# Designing an antibody against a Microbacterium zinc finger protein

The target was a zinc finger DksA/TraR C4-type domain-containing protein from Microbacterium.

Target sequence: MSVDTAFSSAPTVDYTRTRQFLQKELEEREAAIRESRPTSAPNVDPVSWATSQATQRVIDQITAALERIDAGTYGRCIRCRGPIVAARLEIMPYAENCIDCQRDVDRR

Starting antibody Fv, with heavy (HC) and light (LC) chains each numbered sequentially: VH: EVQLQQSGAELVKPGASVKLSCTASGFTITTYSIHWVKQRPEQGLEWIGRIFSREGSIKYDPKFQGKATITADTSSNTAYLQLSSLTSEDTAVYYCARRMSMDYWGQGTTLTVSS VL: DIVLTQSQKFMSTSVGDRVSVTCKASQNIDDYLAWYQQKPGQSPKALIYSASTRYSGVPDRFTGSGSGTDFTLTISNVQSEDLAEYFCQQYYGGTATFGGGTKLEIK

Computed backbone of the complex, before any changes:
């Protein structure tokens, strides 16, 4: 079954609390990156740039998680399409891979 | 600043195909879904479909199945809408937008299908 | 399919007035509703998401309300630059559909 064409408009599980949490986390991290934005080139201040890029990566994950909630795909692994166990989402609401697929990503 | 820059107006003949582009700046297109919307005065706004590159997923409104093909090239930060077997019903303004709530819209591309 | 109905196609008002644009969904869509403003010759501009949340830069006089099936965009203290067509859009369950639009004229 193709995800592109067979993805049904399934009833939305209530993710209101998760959306609110993720939105708050996004706003805090966006504010943090504005306050500590590097003022020098990457080759002049590499530590500041590495910190900024790491923060941006988490911002991207949170943003994509919010988009997944709205798109109706939240809770499914983006690599294998299998479910992400609830306990994992409770600890890391912006997790996008199941634990097995995440291990594969981390080994790379 | 977030921008979606669309390709220029197209004048094409019936039966041909066309590929419209939407280039993002200020964000990476893999982070958000990118949507295509058709606008004709008498038909209002019609959702064509969307691509969410981070998940490798594409979804179409059934009306556009077989008519529209949505793709993206992450290296150029560009999404595409291809329309096939063009007829006069395809004459419209086509927009790209980001996110399900469509927070930013491109400037639109006018497509005219005429003999 | 989720149908959005904007029952008033045209509305006329005066500067300083308060006007309400309605949008009714054919089924429960929770708060998955957005509002757009489209001025003549321009692309749509996002106003509201999640039924009631204004985007940054949208004036306070634009207020979204409602949930479930009945939604309202209220424009208080209408200004001449509010001359536009207003659309609702649902994004429940990973699809999108638009209302038919309401054209607001300013006398």
């Amino acid at each position: 079954m193709s995800v592109d064409t067979a993805f049904s408009s399934a009833p939305t599980v209530d993710y209101t609390r998760t959306r609110q949490f993720l939105q708050k986390e996004l706003e805090e991290r966006e504010a943090a990156i504005r306050e500590s934005r590097p003022t020098s080139a990457p080759n002049v201040d590499p530590v500041s740039w590495a910190t900024s890029q790491a923060t941006q990566r988490v911002i991207d994950q949170i943003t994509a998680a919010l988009e997944r909630i709205d798109a109706g795909t939240y809770g499914r692994c983006i690599r294998c399409r299998g479910p992400i166990v609830a306990a994992r989402l409770e600890i890391m609401p912006y997790a996008e891979n199941c634990i097995d697929c995440q291990r594969d990503v981390d080994r790379r | 600043e977030v921008q979606l820059q669309q390709s220029g107006a197209e004048l094409v003949k019936p039966g041909a195909s066309v590929k419209l582009s939407c280039t993002a700046s200020g964000f990476t297109i893999t982070t958000y879904s990118i949507h295509w919307v058709k606008q004709r005065p008498e038909q209002g706004l019609e959702w064509i479909g969307r691509i969410f590159s981070r998940e490798g997923s594409i979804k179409y409104d059934p009306k556009f199945q077989g008519k529209a093909t949505i793709t993206a090239d992450t290296s150029s930060n560009t999404a595409y809408l291809q329309l096939s077997s063009l007829t006069s019903e395809d004459t419209a303004v086509y927009y790209c937008a980001r996110r399900m709530s469509m927070d930013y819209w491109g400037q639109g591309t006018t497509l005219t299908v005429s003999s | 399919d989720i149908v959005l109905t904007q029952s008033q196609k045209f509305m006329s008002t005066s500067v300083g007035d308060r006007v309400s644009v309605t949008c009714k969904a054919s089924q429960n869509i929770d708060d998955y509703l957005a509002w757009y403003q489209q001025k003549p010759g321009q692309s749509p501009k996002a106003l509201i998401y999640s039924a009631s949340t204004r985007y940054s830069g949208v004036p306070d006089r634009f207020t979204g309300s409602g949930s479930g099936t009945d939604f309202t965009l209220t424009i208080s203290n209408v200004q001449s630059e509010d001359l536009a067509e207003y659309f609702c859009q649902q994004y429940y369950g990973g699809t999108a559909t638009f209302g038919g639009g309401t054209k607001l004229e300013i006398k």

All structures and outcomes here were computed rather than measured, with each effect inferred by comparing predicted interfaces.

## The HC3 and LC1 loops

Together, HC M100V and LC D31Y were predicted to strongly disfavor binding. HC M100 had rested against target D70 and A71 and made a backbone hydrogen bond to E67, while LC D31 formed a salt bridge with target R19. Valine has less reach than methionine, and tyrosine lacks the negative charge. The variant could not be placed reliably on the target, and either substitution could have been responsible.

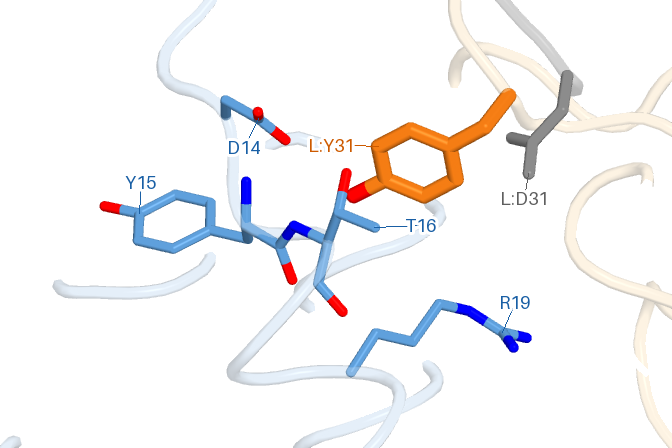
LC D31Y near target D14, Y15, T16 and R19, with the old side chain in gray, the new one in orange and target residues in blue. In every panel, a dashed line is a polar contact in that particular model; the text counts only contacts that most of the models share.

## The HC2 loop

With HC I58V, predicted affinity was maintained. The isoleucine had only grazed target V3 and D4, and valine made no lasting contact, so there was probably little to lose. The starting design remained the current lead.

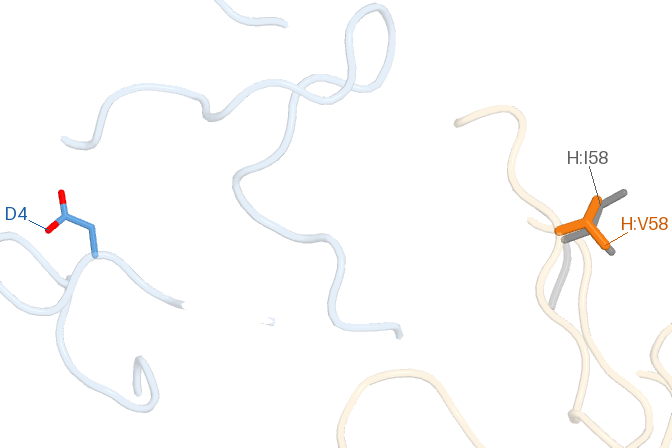
HC I58V beside target D4.

The variant combining HC F52Y and HC I58V was expected to bind less avidly than the current lead. HC F52 had lain against target A64, E67 and R68, but tyrosine kept only R68, and HC T31 and R54 lost their packing on target T63 and A64. A new backbone hydrogen bond from HC V58 to target D4 did not compensate. Since I58V alone was neutral, the likely cause was the added hydroxyl, which may fit poorly against this helix.

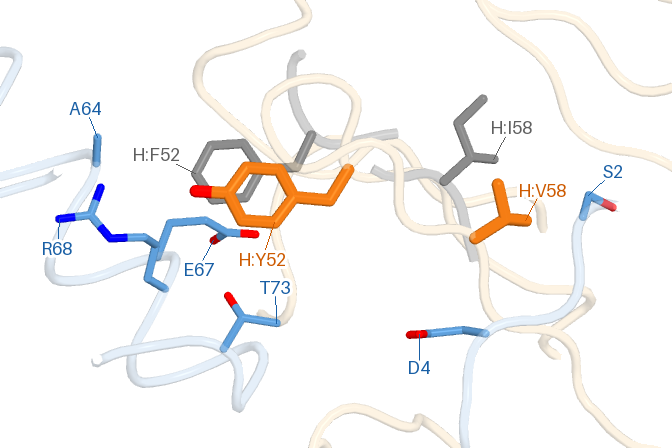
HC F52Y and I58V with target S2, D4, A64, E67, R68 and T73.

## Around target E67 and D70

HC S33H improved predicted binding. Serine had offered one hydrogen bond to target E67; histidine kept that, added a backbone hydrogen bond and packed against the glutamate. Salt bridges also appeared from HC E55 to target R68 and from HC R99 to target D70, although HC R54 left target A64 and HC E55 lost a hydrogen bond to target T73. A ring that both bonds and packs seemed to suit this spot, and the variant became the current lead.

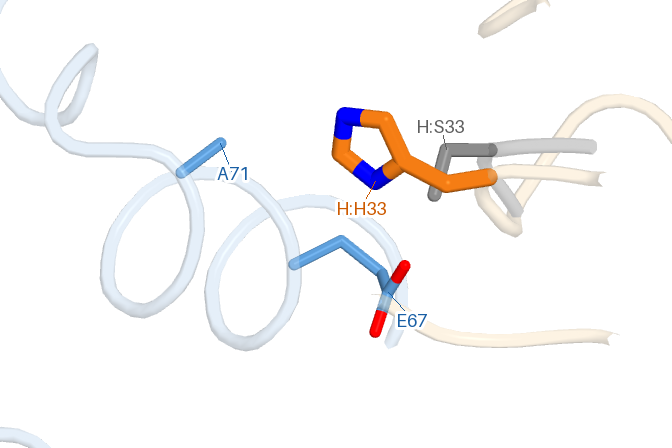
HC S33H beside target E67 and A71.

Pairing HC H33S with LC Y92W weighed heavily against binding in the prediction. The restored serine still hydrogen-bonded to target E67 but no longer packed on it, and the bridge from HC R99 to target D70 disappeared. LC Y92 had rested on target A10 and P11, whereas the bulkier tryptophan found no stable contact. Undoing the histidine probably explained part of the drop.

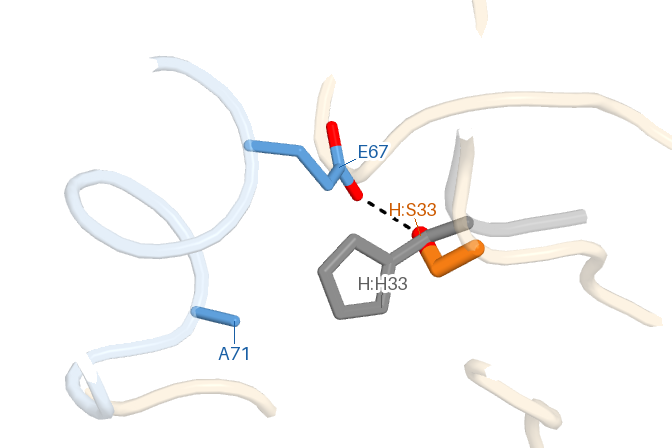
HC H33S with target E67 and A71.

For HC M100N with LC Y32R, computed affinity worsened sharply. Asparagine gave up methionine's packing on target D70 and A71 and bonded through its backbone to E67 instead. LC Y32 had touched target P11 and D70; arginine formed a salt bridge with D70 but also brought its positive charge close to target R19. The antibody shifted, and HC T31 lost target D60 and T63. Lost packing and repulsion were both plausible causes.

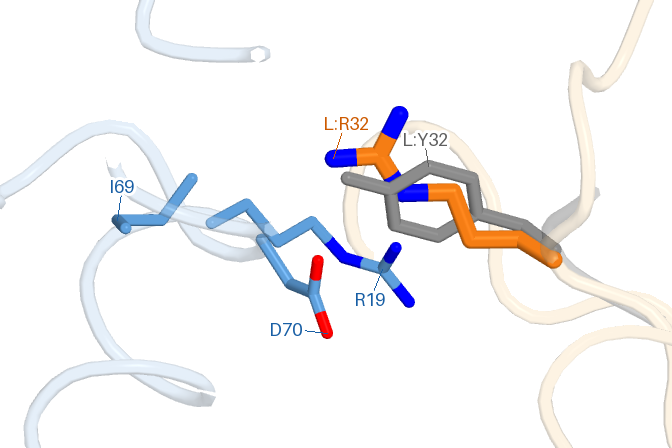
LC Y32R with target R19, I69 and D70, showing the old binder laid onto the new pose.

## The HC1 and HC2 loops

The HC T31G variant was predicted to hold the target less tightly than the current lead. Threonine had packed on target D60 and T63, while glycine merely brushed T63, A64 and E67. Removing the side chain probably left this stretch of helix uncovered and may have loosened the loop.

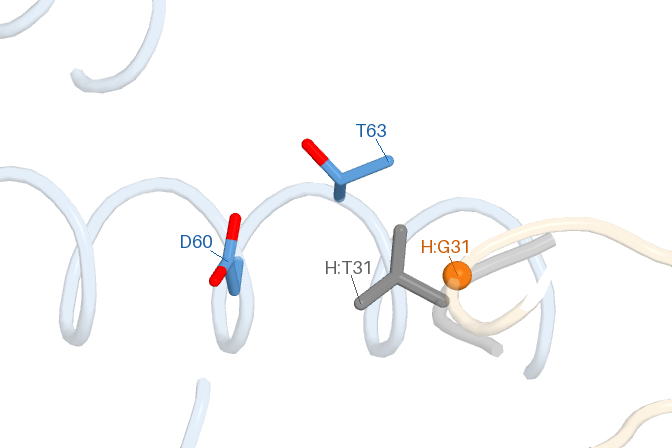
HC T31G beside target D60 and T63.

The modelled effect of HC Y32E plus HC E55K was a large reduction in binding, with no dependable pose. HC Y32 had packed on target T63 and E67. HC E55 had packed on target R68 and I78, with a salt bridge to R68 and a backbone hydrogen bond to R81. Each substitution would put like charges together, glutamate by target E67 and lysine by target R68, so either could have disrupted the interface.

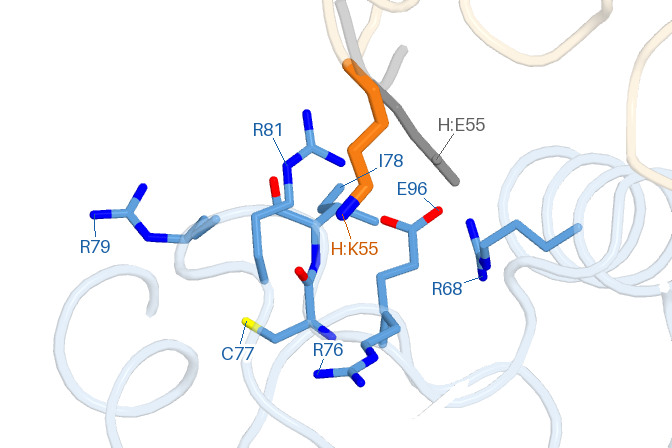
HC E55K laid onto the earlier design's pose, near target R68, R76, C77, I78, R79, R81 and E96.

## The light-chain tyrosines

LC Y32I and LC Y91N together were computed to disfavor binding. Both tyrosines had packed on target D70, and LC Y32 also reached target P11. Neither replacement kept a persistent contact, suggesting that the shorter side chains could not span the gap, though their separate costs were unknown.

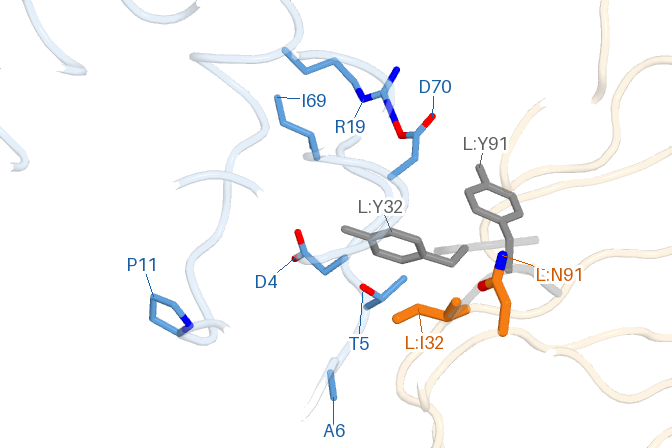
LC Y32I and Y91N with target D4, T5, A6, P11, R19, I69 and D70.

## Around target R68, E67 and E96

With HC E55W, predicted affinity fell steeply, and no convincing complex emerged. This substitution alone removed the acid that had paired with target R68, beside I78 and R81. A bulky, neutral ring probably suited this arginine-rich patch poorly in both size and charge.

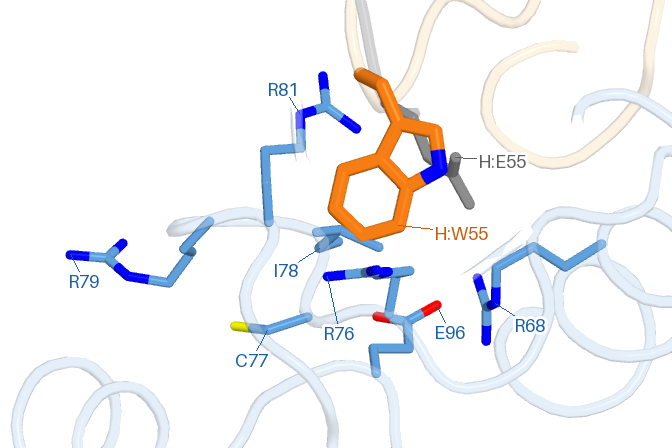
HC E55W laid onto the earlier design's pose, near target R68, R76, C77, I78, R79, R81 and E96.

The HC H33S and LC Y92F variant was likely, by prediction, to bind less avidly than the current lead. Serine again kept hydrogen bonds to target E67 without the packing, and the bridge from HC E55 to target R68 was lost. Phenylalanine did not keep tyrosine's contacts with target A10 and P11. The drop was smaller than with H33S and Y92W, hinting that tryptophan had carried an extra cost.

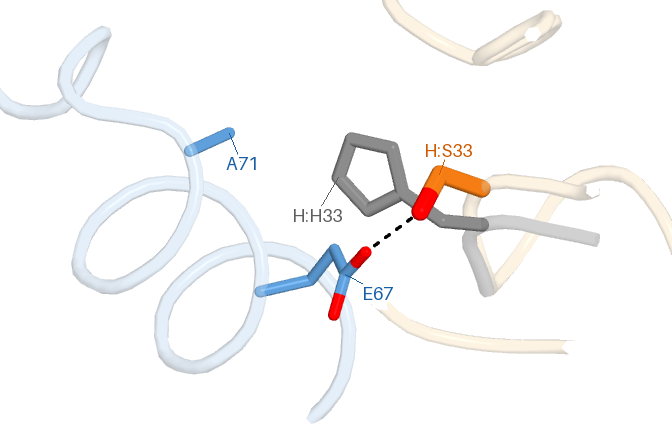
HC H33S next to target E67 and A71.

Combining HC R54Y with LC D30F reduced predicted binding. At HC 54, tyrosine still packed on target E96 and gained target A64, but the salt bridge to E96 became a hydrogen bond. LC 30 only skimmed target P11 before and after. The lost charge pair was the more visible explanation, although the two substitutions were not tested separately.

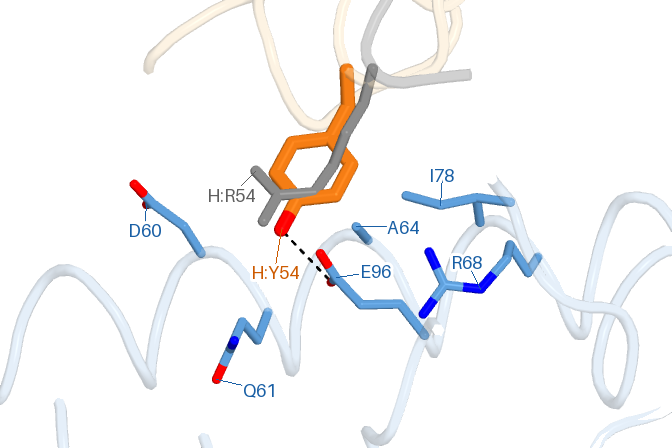
HC R54Y with target D60, Q61, A64, R68, I78 and E96.

HC E55D together with HC G56N favored binding in the prediction. Aspartate kept everything glutamate had done: packing on target R68 and I78, the salt bridge to R68 and the backbone hydrogen bond to R81. Asparagine lightly touched target R81, where glycine had made no lasting contact, and HC R54 moved near the like-charged target R68. These contacts did not clearly explain the gain. Both substitutions were carried into the new current lead.

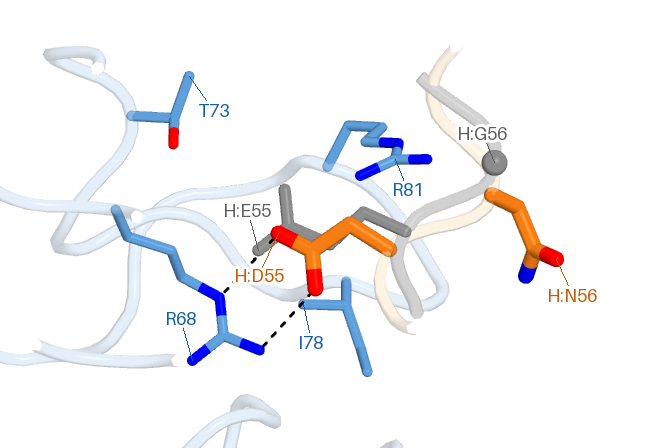
HC E55D and G56N with target R68, T73, I78 and R81.

## Along the target helix from D60 to A71

For HC Y32N with HC R99Y, expected affinity dropped greatly, and the antibody had no trustworthy placement. HC Y32 had covered target T63 and E67, while HC R99 had packed on target E67 and formed salt bridges with E67 and D70. Losing an aromatic ring and a positive charge together probably stripped too much from this acidic surface.

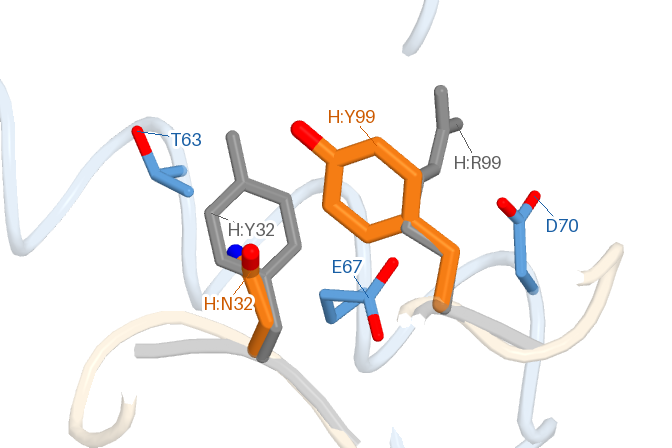
HC R99Y and Y32N laid onto the earlier design's pose, near target T63, E67 and D70.

The HC T31I variant was predicted to bind about as well as the current lead. Threonine at this stage packed only on target D60, and isoleucine reached T63 as well. Elsewhere, LC Y92 gained target P11 while HC R54 lost target D60. The changes may have balanced out, and the substitution was not kept.

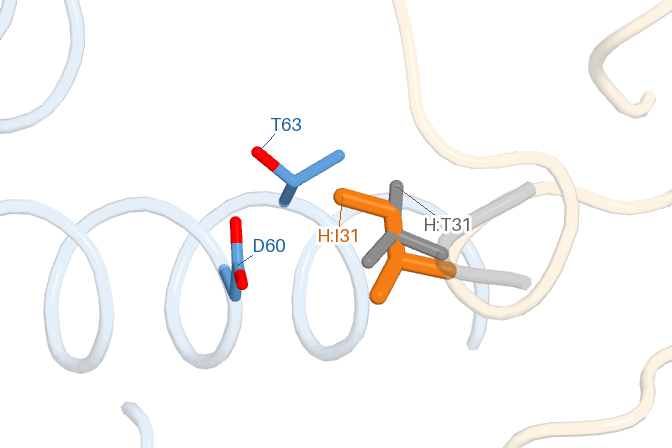
HC T31I beside target D60 and T63.

HC H33Y plus HC N56R lowered computed binding. Tyrosine kept the backbone hydrogen bond to target E67 and packed on E67 and A71, but lost histidine's other hydrogen bond. Arginine traded asparagine's light touch on target R81 for a position near the like-charged target R79. The light chain also lost its contacts with target I69, D70 and A71. Crowding at HC 33 or repulsion at HC 56 could have contributed.

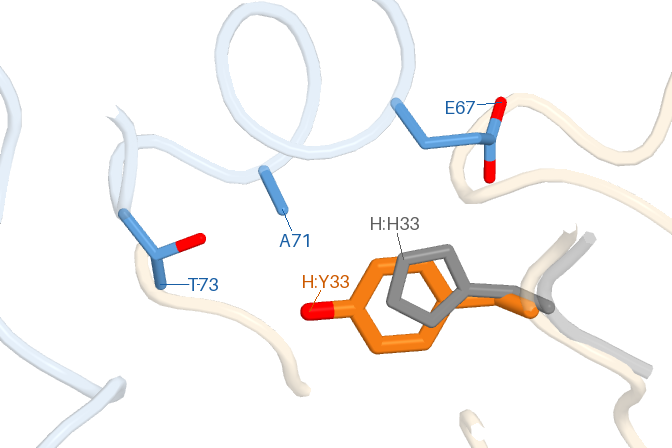
HC H33Y with target E67, A71 and T73.

Together, HC T31N and HC H33N had a neutral influence on predicted binding. HC N31 kept threonine's packing on target D60 and added a hydrogen bond, while HC N33 kept the hydrogen bonds to target E67 but lost histidine's packing. As the pose shifted, HC N56 made a backbone hydrogen bond to target R81, and LC Y32 swapped its bond to the target I69 backbone for one to R19. Gains may have offset losses, and the current lead stayed.

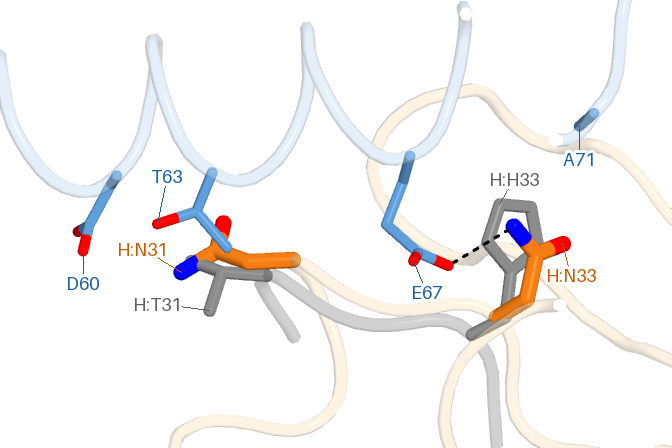
HC T31N and H33N with target D60, T63, E67 and A71.

With HC T31I and LC Y32K, predicted affinity improved, and both were kept. Isoleucine again extended the packing from target D60 to T63. Lysine replaced tyrosine's hydrogen bond to the target I69 backbone with packing on D70, while HC R99 came near the like-charged target R19. Because T31I alone had been neutral, the gain pointed to the lysine or to the combination. A flexible, positive side chain plausibly suited the acidic D70, though no salt bridge was seen.

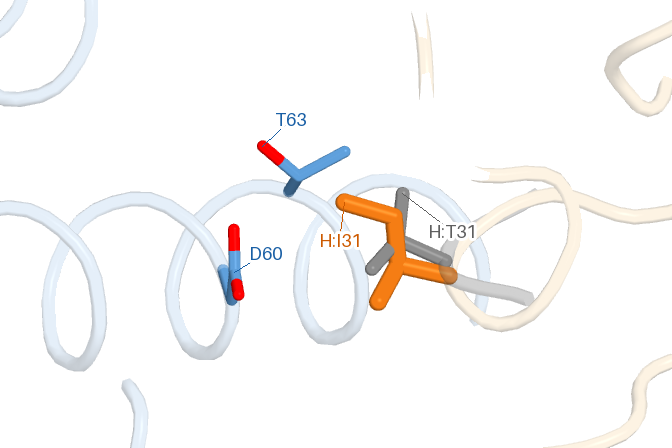
HC T31I next to target D60 and T63.

## What the target wants from a binder

That last variant was the best overall, carrying HC T31I, S33H, E55D and G56N plus LC Y32K. Its interface was modelled with confidence, and it was predicted to bind far better than the starting design.

Final sequences: VH: EVQLQQSGAELVKPGASVKLSCTASGFTITIYHIHWVKQRPEQGLEWIGRIFSRDNSIKYDPKFQGKATITADTSSNTAYLQLSSLTSEDTAVYYCARRMSMDYWGQGTTLTVSS VL: DIVLTQSQKFMSTSVGDRVSVTCKASQNIDDKLAWYQQKPGQSPKALIYSASTRYSGVPDRFTGSGSGTDFTLTISNVQSEDLAEYFCQQYYGGTATFGGGTKLEIK

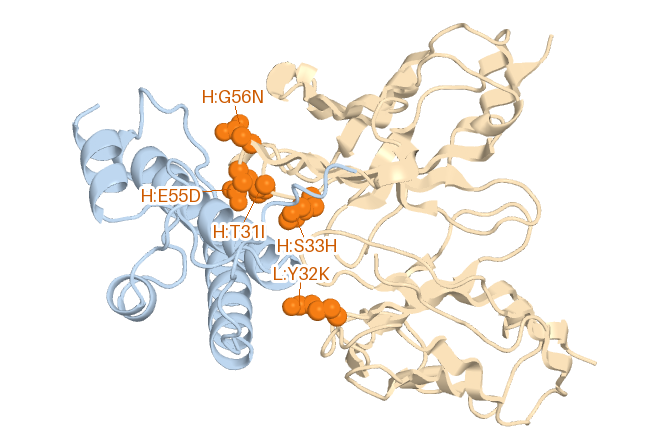
The final complex, with the target in pale blue, the binder in pale orange and side chains that differ from the start as orange spheres.

The predictions favored covering the target helix from D60 to A71, with E67 at the center. Histidine at HC 33 both bonded to and packed on that glutamate, supported by aromatic rings at HC 32 and 52 and a positive arginine at HC 99. Target D60 and T63 called for a side chain at HC 31, where threonine or isoleucine served. Around target D70 and A71, the favored set was methionine at HC 100, tyrosine at LC 91 and lysine at LC 32, with a backbone hydrogen bond from LC G94.

Beside the helix, the predictions favored matched charges: an acid at HC 55 for target R68, and arginine at HC 54 for target E96.

The clearest things to avoid were tryptophan at HC 55, glycine at HC 31, a return to serine at HC 33 and probably tyrosine at HC 52. Evidence from paired substitutions, and so less certain, also argued against positive residues at HC 55 or 56, shorter side chains around target D70, and replacing HC Y32 or R99.